# Reading an antibody interface on RlmI

The antibody Fv studied here covers a surface formed by helices and a loop of the bacterial 23S rRNA methyltransferase RlmI, perhaps shown as a single domain. Aromatic and aliphatic side chains lie there among polar and charged ones.

Target sequence: MQVTLARTIEVKQAWMAKDEAVIYFGYQNHKSLFQKLLREFKEHKDFKDGYRLVTSNLPIINIKLFDEFLVWRTSNKYKR

Starting heavy (VH) and light (VL) chains: VH: QVQLVQSGAEVKKPGASVKVSCKASGYTFTHYFMHWVRQAPGQGLEYMGWIHFDSGNTNYAQKFQGRVTMTRDTSISTVYMEVRRLRSDDTAVYYCATFLVGSHVWGQGTLVTVSS VL: DIVMTQSPSSLSASVGDRVTITCRASQNINIYLHWYQHEPGKAPKLLIYAASSLGGGVTSRFSGSGSGTDFTLTISTLQPEDFATYYCLQIKSSTSTFGGGTKVDIK

This is the structural model for those sequences.
Amino acid sequence: MQVTLARTIEVKQAWMAKDEAVIYFGYQNHKSLFQKLLREFKEHKDFKDGYRLVTSNLPIINIKLFDEFLVWRTSNKYKR
Amino acid sequence: QVQLVQSGAEVKKPGASVKVSCKASGYTFTHYFMHWVRQAPGQGLEYMGWIHFDSGNTNYAQKFQGRVTMTRDTSISTVYMEVRRLRSDDTAVYYCATFLVGSHVWGQGTLVTVSS
Amino acid sequence: DIVMTQSPSSLSASVGDRVTITCRASQNINIYLHWYQHEPGKAPKLLIYAASSLGGGVTSRFSGSGSGTDFTLTISTLQPEDFATYYCLQIKSSTSTFGGGTKVDIK
Repeated sequence: MQVTLARTIEVKQAWMAKDEAVIYFGYQNHKSLFQKLLREFKEHKDFKDGYRLVTSNLPIINIKLFDEFLVWRTSNKYKR
Repeated sequence: QVQLVQSGAEVKKPGASVKVSCKASGYTFTHYFMHWVRQAPGQGLEYMGWIHFDSGNTNYAQKFQGRVTMTRDTSISTVYMEVRRLRSDDTAVYYCATFLVGSHVWGQGTLVTVSS
Repeated sequence: DIVMTQSPSSLSASVGDRVTITCRASQNINIYLHWYQHEPGKAPKLLIYAASSLGGGVTSRFSGSGSGTDFTLTISTLQPEDFATYYCLQIKSSTSTFGGGTKVDIK
């Protein structure tokens, strides 16, 4: 596993509506993959707090946690 | 401080192929999609397509279908873009670019000159 | 293919001027649009993503607005370092397309 030393800063968490997050992370041309990743994210024991429903129709995503989830997932891709 | 470093300029004859490399340095886990864009002399920017680092999946603009192949080697954080059956109007600067937390990081560009 | 019509193709302005550049999409692209700055001899730089969101490290003199088919890039107070060619890019379809560009010359 590759470990990256990250600076921890206590800052206001950035949250983004799901539809903007698709663009922010560059998945606009592979939305089915984004949906799969989001399901894994919201069900992950360490990352699930980064997913909220403001209303039943408005999922929002913690951008920092989702970025960390993607890094974590890539790092674990080759475990087997 | 992510950098994309591309291979050097190339001179090719019509009908040949060119393969441009794009190596990411400094940060490898945030390169989810690598995009390729070119600019011919006196022309605007032209989008070519993308490759997804993890899966190797690709999508090419229709103009380039059948002539362009993108591949990657995740062990050295490198993407390759090959254009086959080159024509003189393929003369351009070719750029790789990726998204990093809502922004593109671009390579320095690779000049490919196609002349007889 | 989605055609992006960018206007004007070129303009000249003085330092301190407010500059606006427009792109019109041939069909509804929602907010799936980026703006780029391109200086000769350098790689393009992302200014605005998703129509109105400021790119990382981009000065707040740049702003984007619009949705659907009509989009605007604004430079509130033109500076000498802002002369460049500006491009919009639609990212709605799998085959993204750039606008034709707007060259901004500073007098």

Nothing here is measured: both structures and outcomes come from a prediction model. Numbering runs sequentially along each chain, not by an antibody scheme. Binder residues are marked heavy or light, and all others are the target's. Each design is compared with the parent, the best one so far.

## Loops around the binding site

Heavy Thr30, in CDR-H1, grazes target Asp67 and Val71, while heavy Leu100, in CDR-H3, has no steady contact. Does binding survive heavy Thr30 to Phe with heavy Leu100 to Ala?

Prediction: Yes, and it improves, so this becomes the parent. The pose shifts: heavy Phe30 packs against target Thr74 and Tyr78, heavy Ala100 meets Phe25, and heavy Asp54 gains a salt bridge to Lys77. The added nonpolar packing probably helps, though neither swap is tested alone.

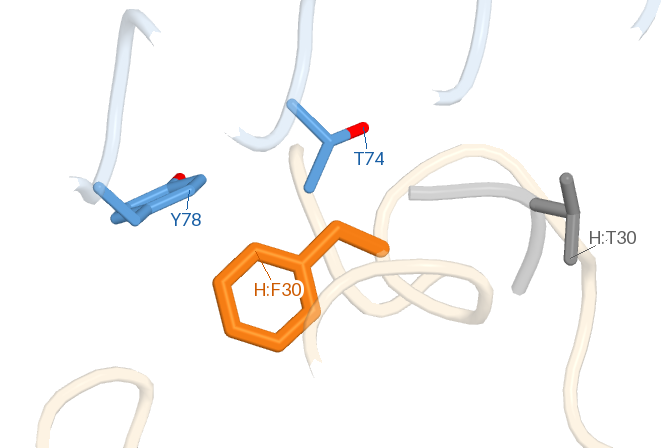
Heavy Thr30 to Phe beside target Thr74 and Tyr78, with the old side chain gray, the new one orange and the target blue. In every panel, a dashed line is a polar contact in that particular model; some don't hold up in repeat predictions, and the text doesn't count them.

Light Leu54, in CDR-L2, has no steady contact, and the backbone of light Ser93, in CDR-L3, hydrogen-bonds to target Asn29. Would a design with light Leu54 to Tyr and light Ser93 to Leu bind better or worse?

Prediction: Far worse, and the parent stays. No reliable pose emerges, so contacts cannot explain why.

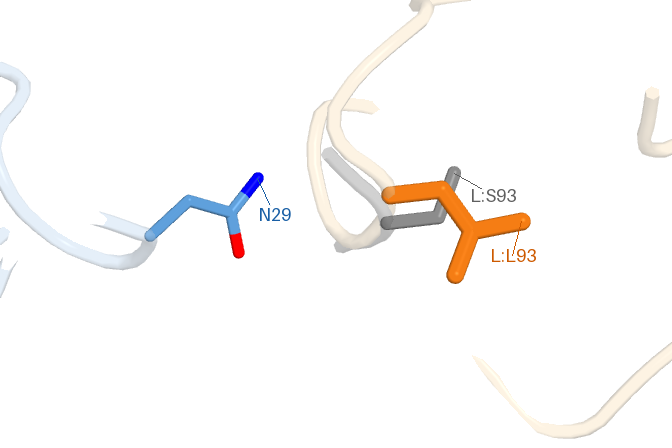
Light Ser93 to Leu near target Asn29.

Heavy Asp54, in CDR-H2, forms salt bridges with target Arg73 and Lys77 and a hydrogen bond with Tyr78. Should I worry about heavy Asp54 to Ala?

Prediction: Yes, binding is expected to worsen, so the swap is dropped. Alanine makes no steady contact. This single change suggests that the basic patch rewards a negative charge.

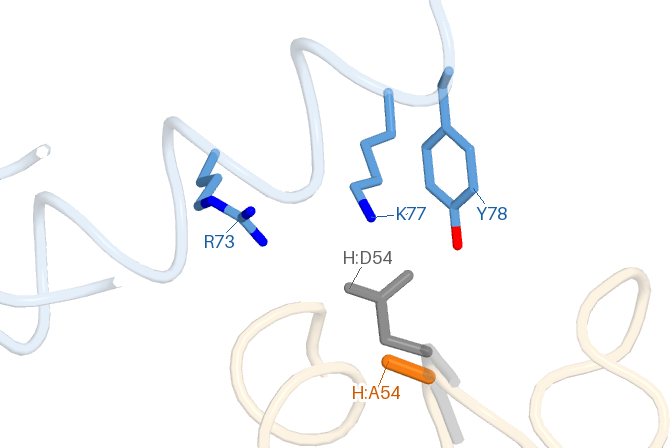
Heavy Asp54 to Ala near target Arg73, Lys77 and Tyr78.

Heavy Tyr27, in CDR-H1, rests on target Thr74, Ser75 and Tyr78, and heavy Phe30 on Thr74 and Tyr78. Does heavy Tyr27 to His with heavy Phe30 to Asp hold the target more firmly?

Prediction: No, less firmly, and the parent stands. In a shifted pose, heavy His27 only brushes Val71. Heavy Asp30 pairs with Lys77, but heavy Asp54 loses Arg73 and Tyr78. The new salt bridge apparently cannot repay those losses and the missing ring packing on Tyr78.

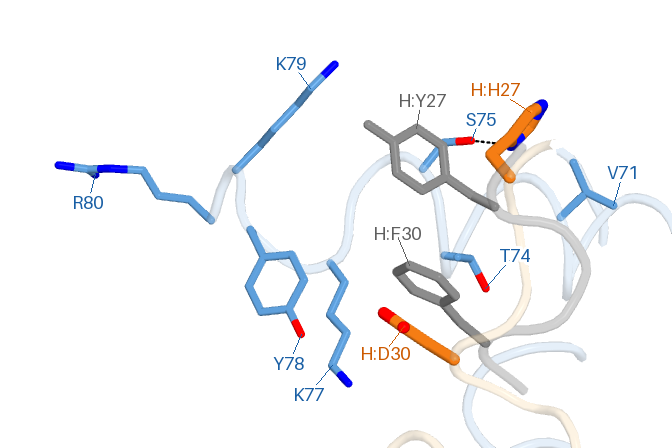
Heavy Phe30 to Asp and heavy Tyr27 to His near target Val71, Thr74, Lys77 and Tyr78.

## Where the chains meet the target's loop

Light Ile91, in CDR-L3, makes a backbone hydrogen bond to target Gln28. Would light Ile91 to Gly compromise the hold?

Prediction: Unlikely; the hold probably tightens, and this is the new parent. Glycine only skims Gln28, Asn29 and Lys31, but the pose shifts. Heavy Phe33 reaches target Leu33, heavy Trp50 reaches Asn29, and light Tyr32 packs against Lys31. Removing the branched side chain may let the target's loop settle between the chains.

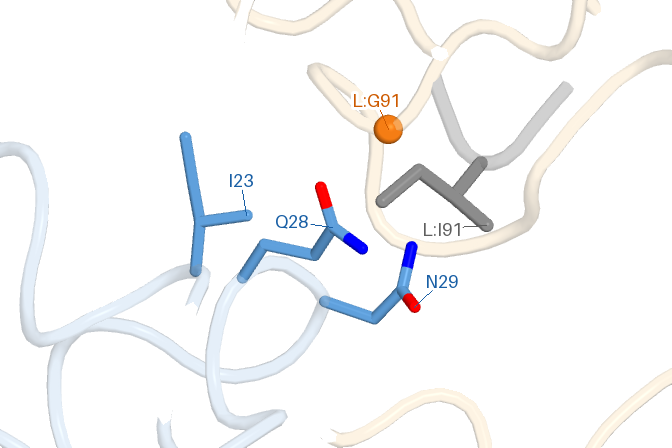
Light Ile91 to Gly near target Ile23, Gln28 and Asn29.

Heavy Ala100 sits against target Phe25, and light Ala50, in CDR-L2, grazes Ile23. What does heavy Ala100 to His with light Ala50 to Val do to affinity?

Prediction: It lowers it sharply, so both alanines stay. The model cannot place the binder with confidence. Both swaps add bulk, so crowding is a plausible guess.

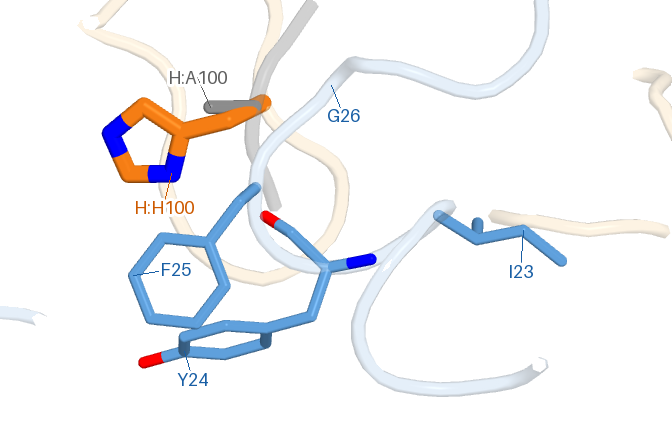
Heavy Ala100 to His beside target Ile23, Tyr24, Phe25 and Gly26.

Heavy Phe33, in CDR-H1, contacts target Tyr27, His30 and Leu33. Light Tyr32, in CDR-L1, spans Val22, Ile23, Gln28 and Lys31. Does binding survive heavy Phe33 to Tyr with light Tyr32 to Val?

Prediction: No, it weakens greatly, and the parent is kept. No trustworthy pose remains. Valine probably cannot cover what the light-chain ring did, and the added heavy-chain hydroxyl may also fit poorly.

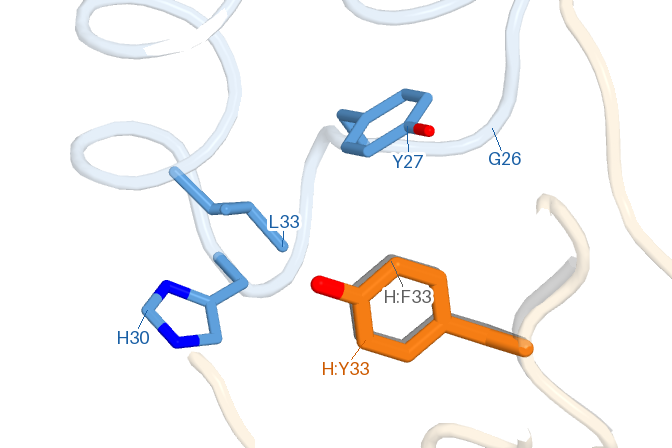
Heavy Phe33 to Tyr, overlaid on the parent's pose, near target Tyr27, His30 and Leu33.

Heavy His31, in CDR-H1, touches target Leu70 and makes a backbone hydrogen bond to target Tyr27, while light Gly91 skims the loop. Is heavy His31 to Asn with light Gly91 to Ile a better or worse design to order?

Prediction: Much worse, so neither swap is kept. Heavy Asn31 has no steady contact. Light Ile91 bonds to and packs against Gln28, while light His34 loses both Gln28 and Ile23. This fits the earlier preference for glycine, though the heavy swap may share the cost.

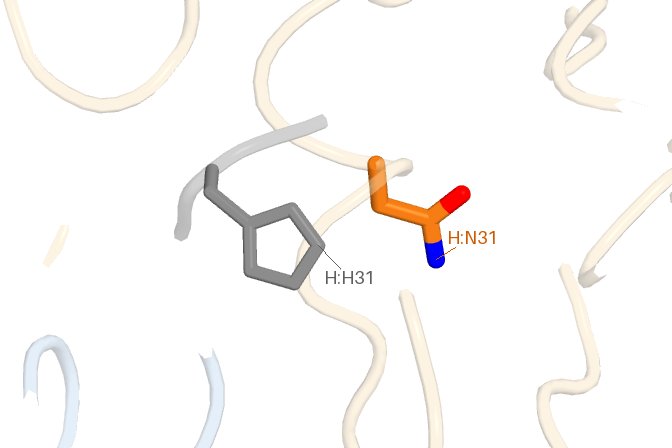
Heavy His31 to Asn, with no target residue close enough to draw.

Heavy His52, in CDR-H2, touches target Leu33. Light His34, in CDR-L1, lies against Ile23 and Gln28 and hydrogen-bonds to the latter. Should I fear heavy His52 to Phe with light His34 to Phe?

Prediction: No, binding should strengthen, and the pair is carried forward. Heavy Phe52 covers target Tyr27 as well as Leu33. Light Phe34 keeps both packing partners without the hydrogen bond. Less polar rings may suit these partly hydrophobic surfaces.

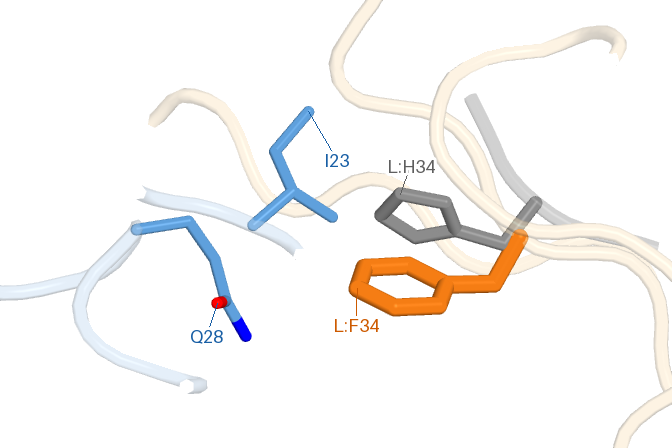
Light His34 to Phe beside target Ile23 and Gln28.

Heavy Val101, in CDR-H3, packs against target Tyr24, and their backbones share a hydrogen bond. Light Phe34 touches Ile23 and Gln28, and light Ser94, in CDR-L3, brushes Asn29. Do heavy Val101 to Gln, light Phe34 to His and light Ser94 to Gly give a firmer grip?

Prediction: No, a far looser one, and the parent stands. Heavy Gln101 keeps the backbone bond but loses its packing. Light His34 trades packing for a hydrogen bond to Gln28, and the light Gly94 backbone bonds to Asn29. The polar gains seem a poor exchange for nonpolar contact.

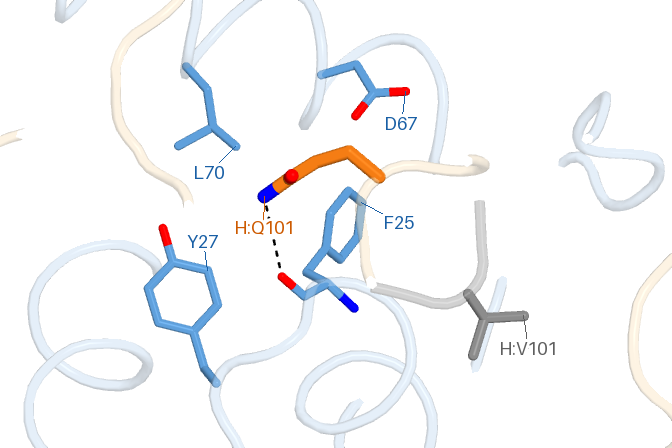
Heavy Val101 to Gln near target Phe25, Tyr27, Asp67 and Leu70.

Heavy Phe33 contacts target Tyr27, His30 and Leu33, while heavy Asn57, in CDR-H2, has no steady partner. Light Tyr49, in the framework, hydrogen-bonds to Glu20 and lies against it, Ile23 and Tyr24. Would heavy Phe33 to Leu, heavy Asn57 to Ser and light Tyr49 to Trp compromise the hold?

Prediction: Unlikely; it probably tightens, and all three enter the parent. Heavy Leu33 keeps only His30, which heavy Ser57 grazes. Light Trp49 gives up Glu20 and covers Met16, Ile23 and Tyr24, while heavy His31 gains a hydrogen bond to target Thr74. The broad indole plausibly suits that hydrophobic patch, but its share is unknown.

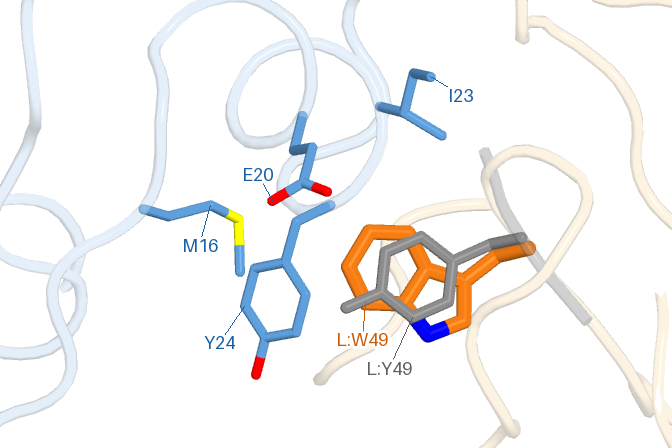
Light Tyr49 to Trp near target Met16, Glu20, Ile23 and Tyr24.

Heavy Leu33 rests on target His30, and light Phe34 on Ile23 and Gln28. What does heavy Leu33 to Tyr with light Phe34 to Tyr do to affinity?

Prediction: It lowers it steeply, and the parent is unchanged. There is no dependable pose to inspect. Both designs with heavy Tyr33 fare this way, hinting that its hydroxyl is unwelcome, although each carries a second swap.

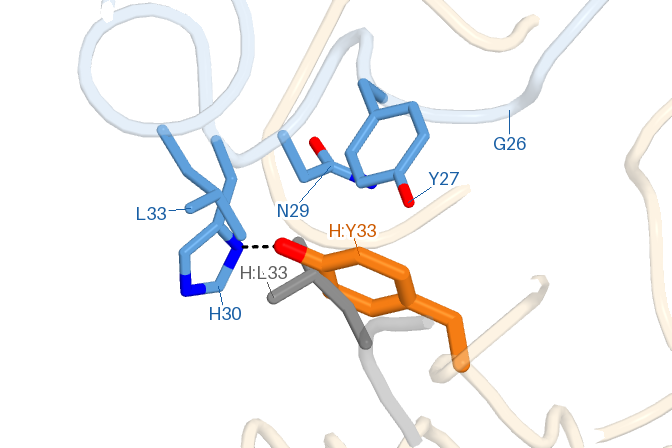
Heavy Leu33 to Tyr near target Tyr27, Asn29, His30 and Leu33.

## Heavy-chain loops against the helices

Heavy Tyr27 lies along target Thr74, Ser75 and Tyr78, and heavy Trp50, in CDR-H2, covers Asn29 and His30. Does binding survive heavy Tyr27 to Glu with heavy Trp50 to Ala intact?

Prediction: No, it weakens, so both rings stay. Neither replacement makes steady contact. Heavy His35 and heavy Asn59 pick up Asn29, apparently too little to replace two broad aromatic surfaces.

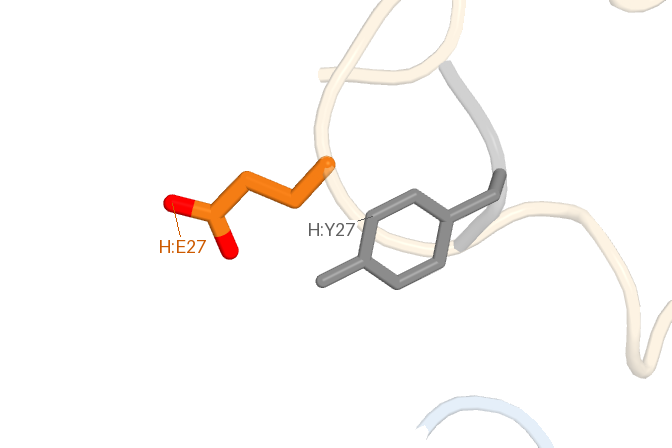
Heavy Tyr27 to Glu, with no target residue near enough to draw.

Heavy Tyr27 has those same partners, and heavy Val101 holds target Tyr24. Does heavy Tyr27 to Leu with heavy Val101 to Leu bind better or worse?

Prediction: Worse, and the parent remains. Heavy Leu27 touches Arg80 instead of the helix, while heavy Leu101 preserves both contacts with Tyr24. The lost ring is the more visible explanation, though it is not isolated.

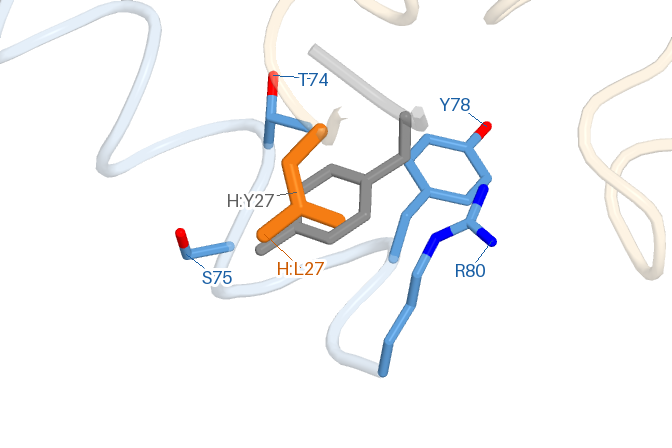
Heavy Tyr27 to Leu near target Thr74, Ser75, Tyr78 and Arg80.

Heavy Val101 packs against and backbone-bonds to target Tyr24, and light Ile31, in CDR-L1, touches Ile23. Should I worry about heavy Val101 to Trp with light Ile31 to Met?

Prediction: Yes, binding is expected to drop, so the pair is discarded. Heavy Trp101 spreads over Tyr24, Phe25 and Asp67 but loses the backbone bond, and light Met31 adds Asp19 and Glu20. Heavy Tyr27 slips off Ser75 and Tyr78, suggesting that extra bulk here costs contact elsewhere.

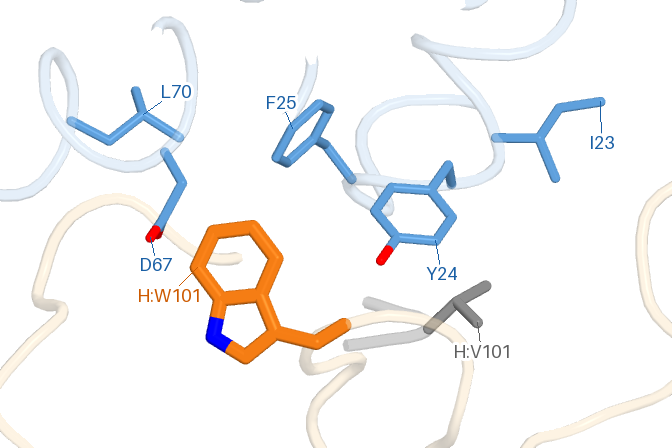
Heavy Val101 to Trp near target Tyr24, Phe25, Asp67 and Leu70.

Heavy Phe30 rests on target Tyr78, and heavy Val101 on Tyr24. Does heavy Phe30 to Tyr with heavy Val101 to Leu bind more firmly?

Prediction: No, less firmly, and the parent is kept. Heavy Tyr30 adds target Thr74 and heavy Leu101 keeps its contacts, but heavy Tyr27 loses Thr74 and Tyr78. The neighboring rings may compete, or leucine, present in two weaker designs, may fit less well than valine.

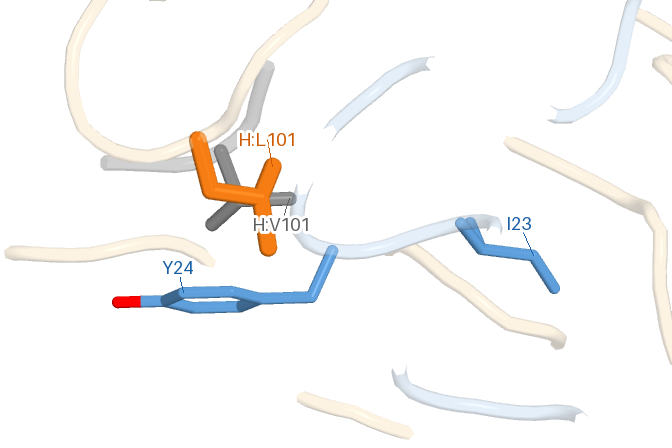
Heavy Val101 to Leu beside target Ile23 and Tyr24.

## What this surface asks of a binder

The best design overall has a confidently modelled interface and is predicted to bind far better than the start. It carries heavy Phe30, Leu33, Phe52, Ser57 and Ala100, and light Phe34, Trp49 and Gly91.

Its sequences: VH: QVQLVQSGAEVKKPGASVKVSCKASGYTFFHYLMHWVRQAPGQGLEYMGWIFFDSGSTNYAQKFQGRVTMTRDTSISTVYMEVRRLRSDDTAVYYCATFAVGSHVWGQGTLVTVSS VL: DIVMTQSPSSLSASVGDRVTITCRASQNINIYLFWYQHEPGKAPKLLIWAASSLGGGVTSRFSGSGSGTDFTLTISTLQPEDFATYYCLQGKSSTSTFGGGTKVDIK

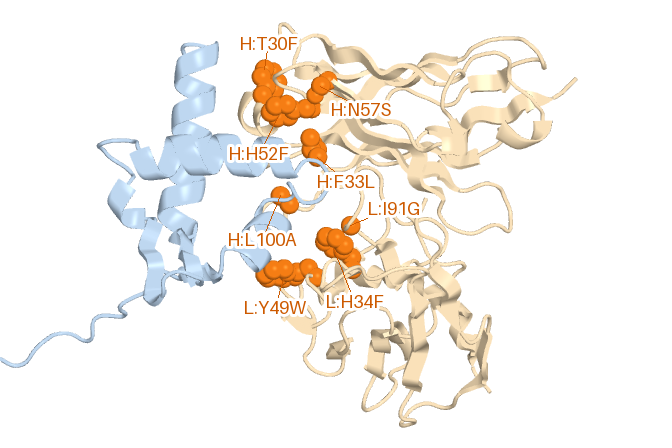
The final complex, with the target pale blue, the binder pale orange and changed side chains as orange spheres.

On the helix bearing target Tyr78, the predictions favor aromatic heavy Tyr27 and Phe30, heavy His31 bonding to Thr74, and acidic heavy Asp54 facing Arg73 and Lys77. Around target Ile23 and Tyr24, they favor the rings of light Tyr32, Phe34 and Trp49, with compact heavy Ala100 and Val101 and light Ala50. Along the target's loop, they favor heavy Trp50 and Leu33 against His30, heavy Phe52 nearby, and room left by light Gly91.

Only heavy Asp54 and light Gly91 are tested by single swaps, so the rest is less certain. The predictions argue against removing that charge, refilling that space, stripping the contact rings, placing tyrosine at heavy position 33, or enlarging heavy Ala100 and Val101.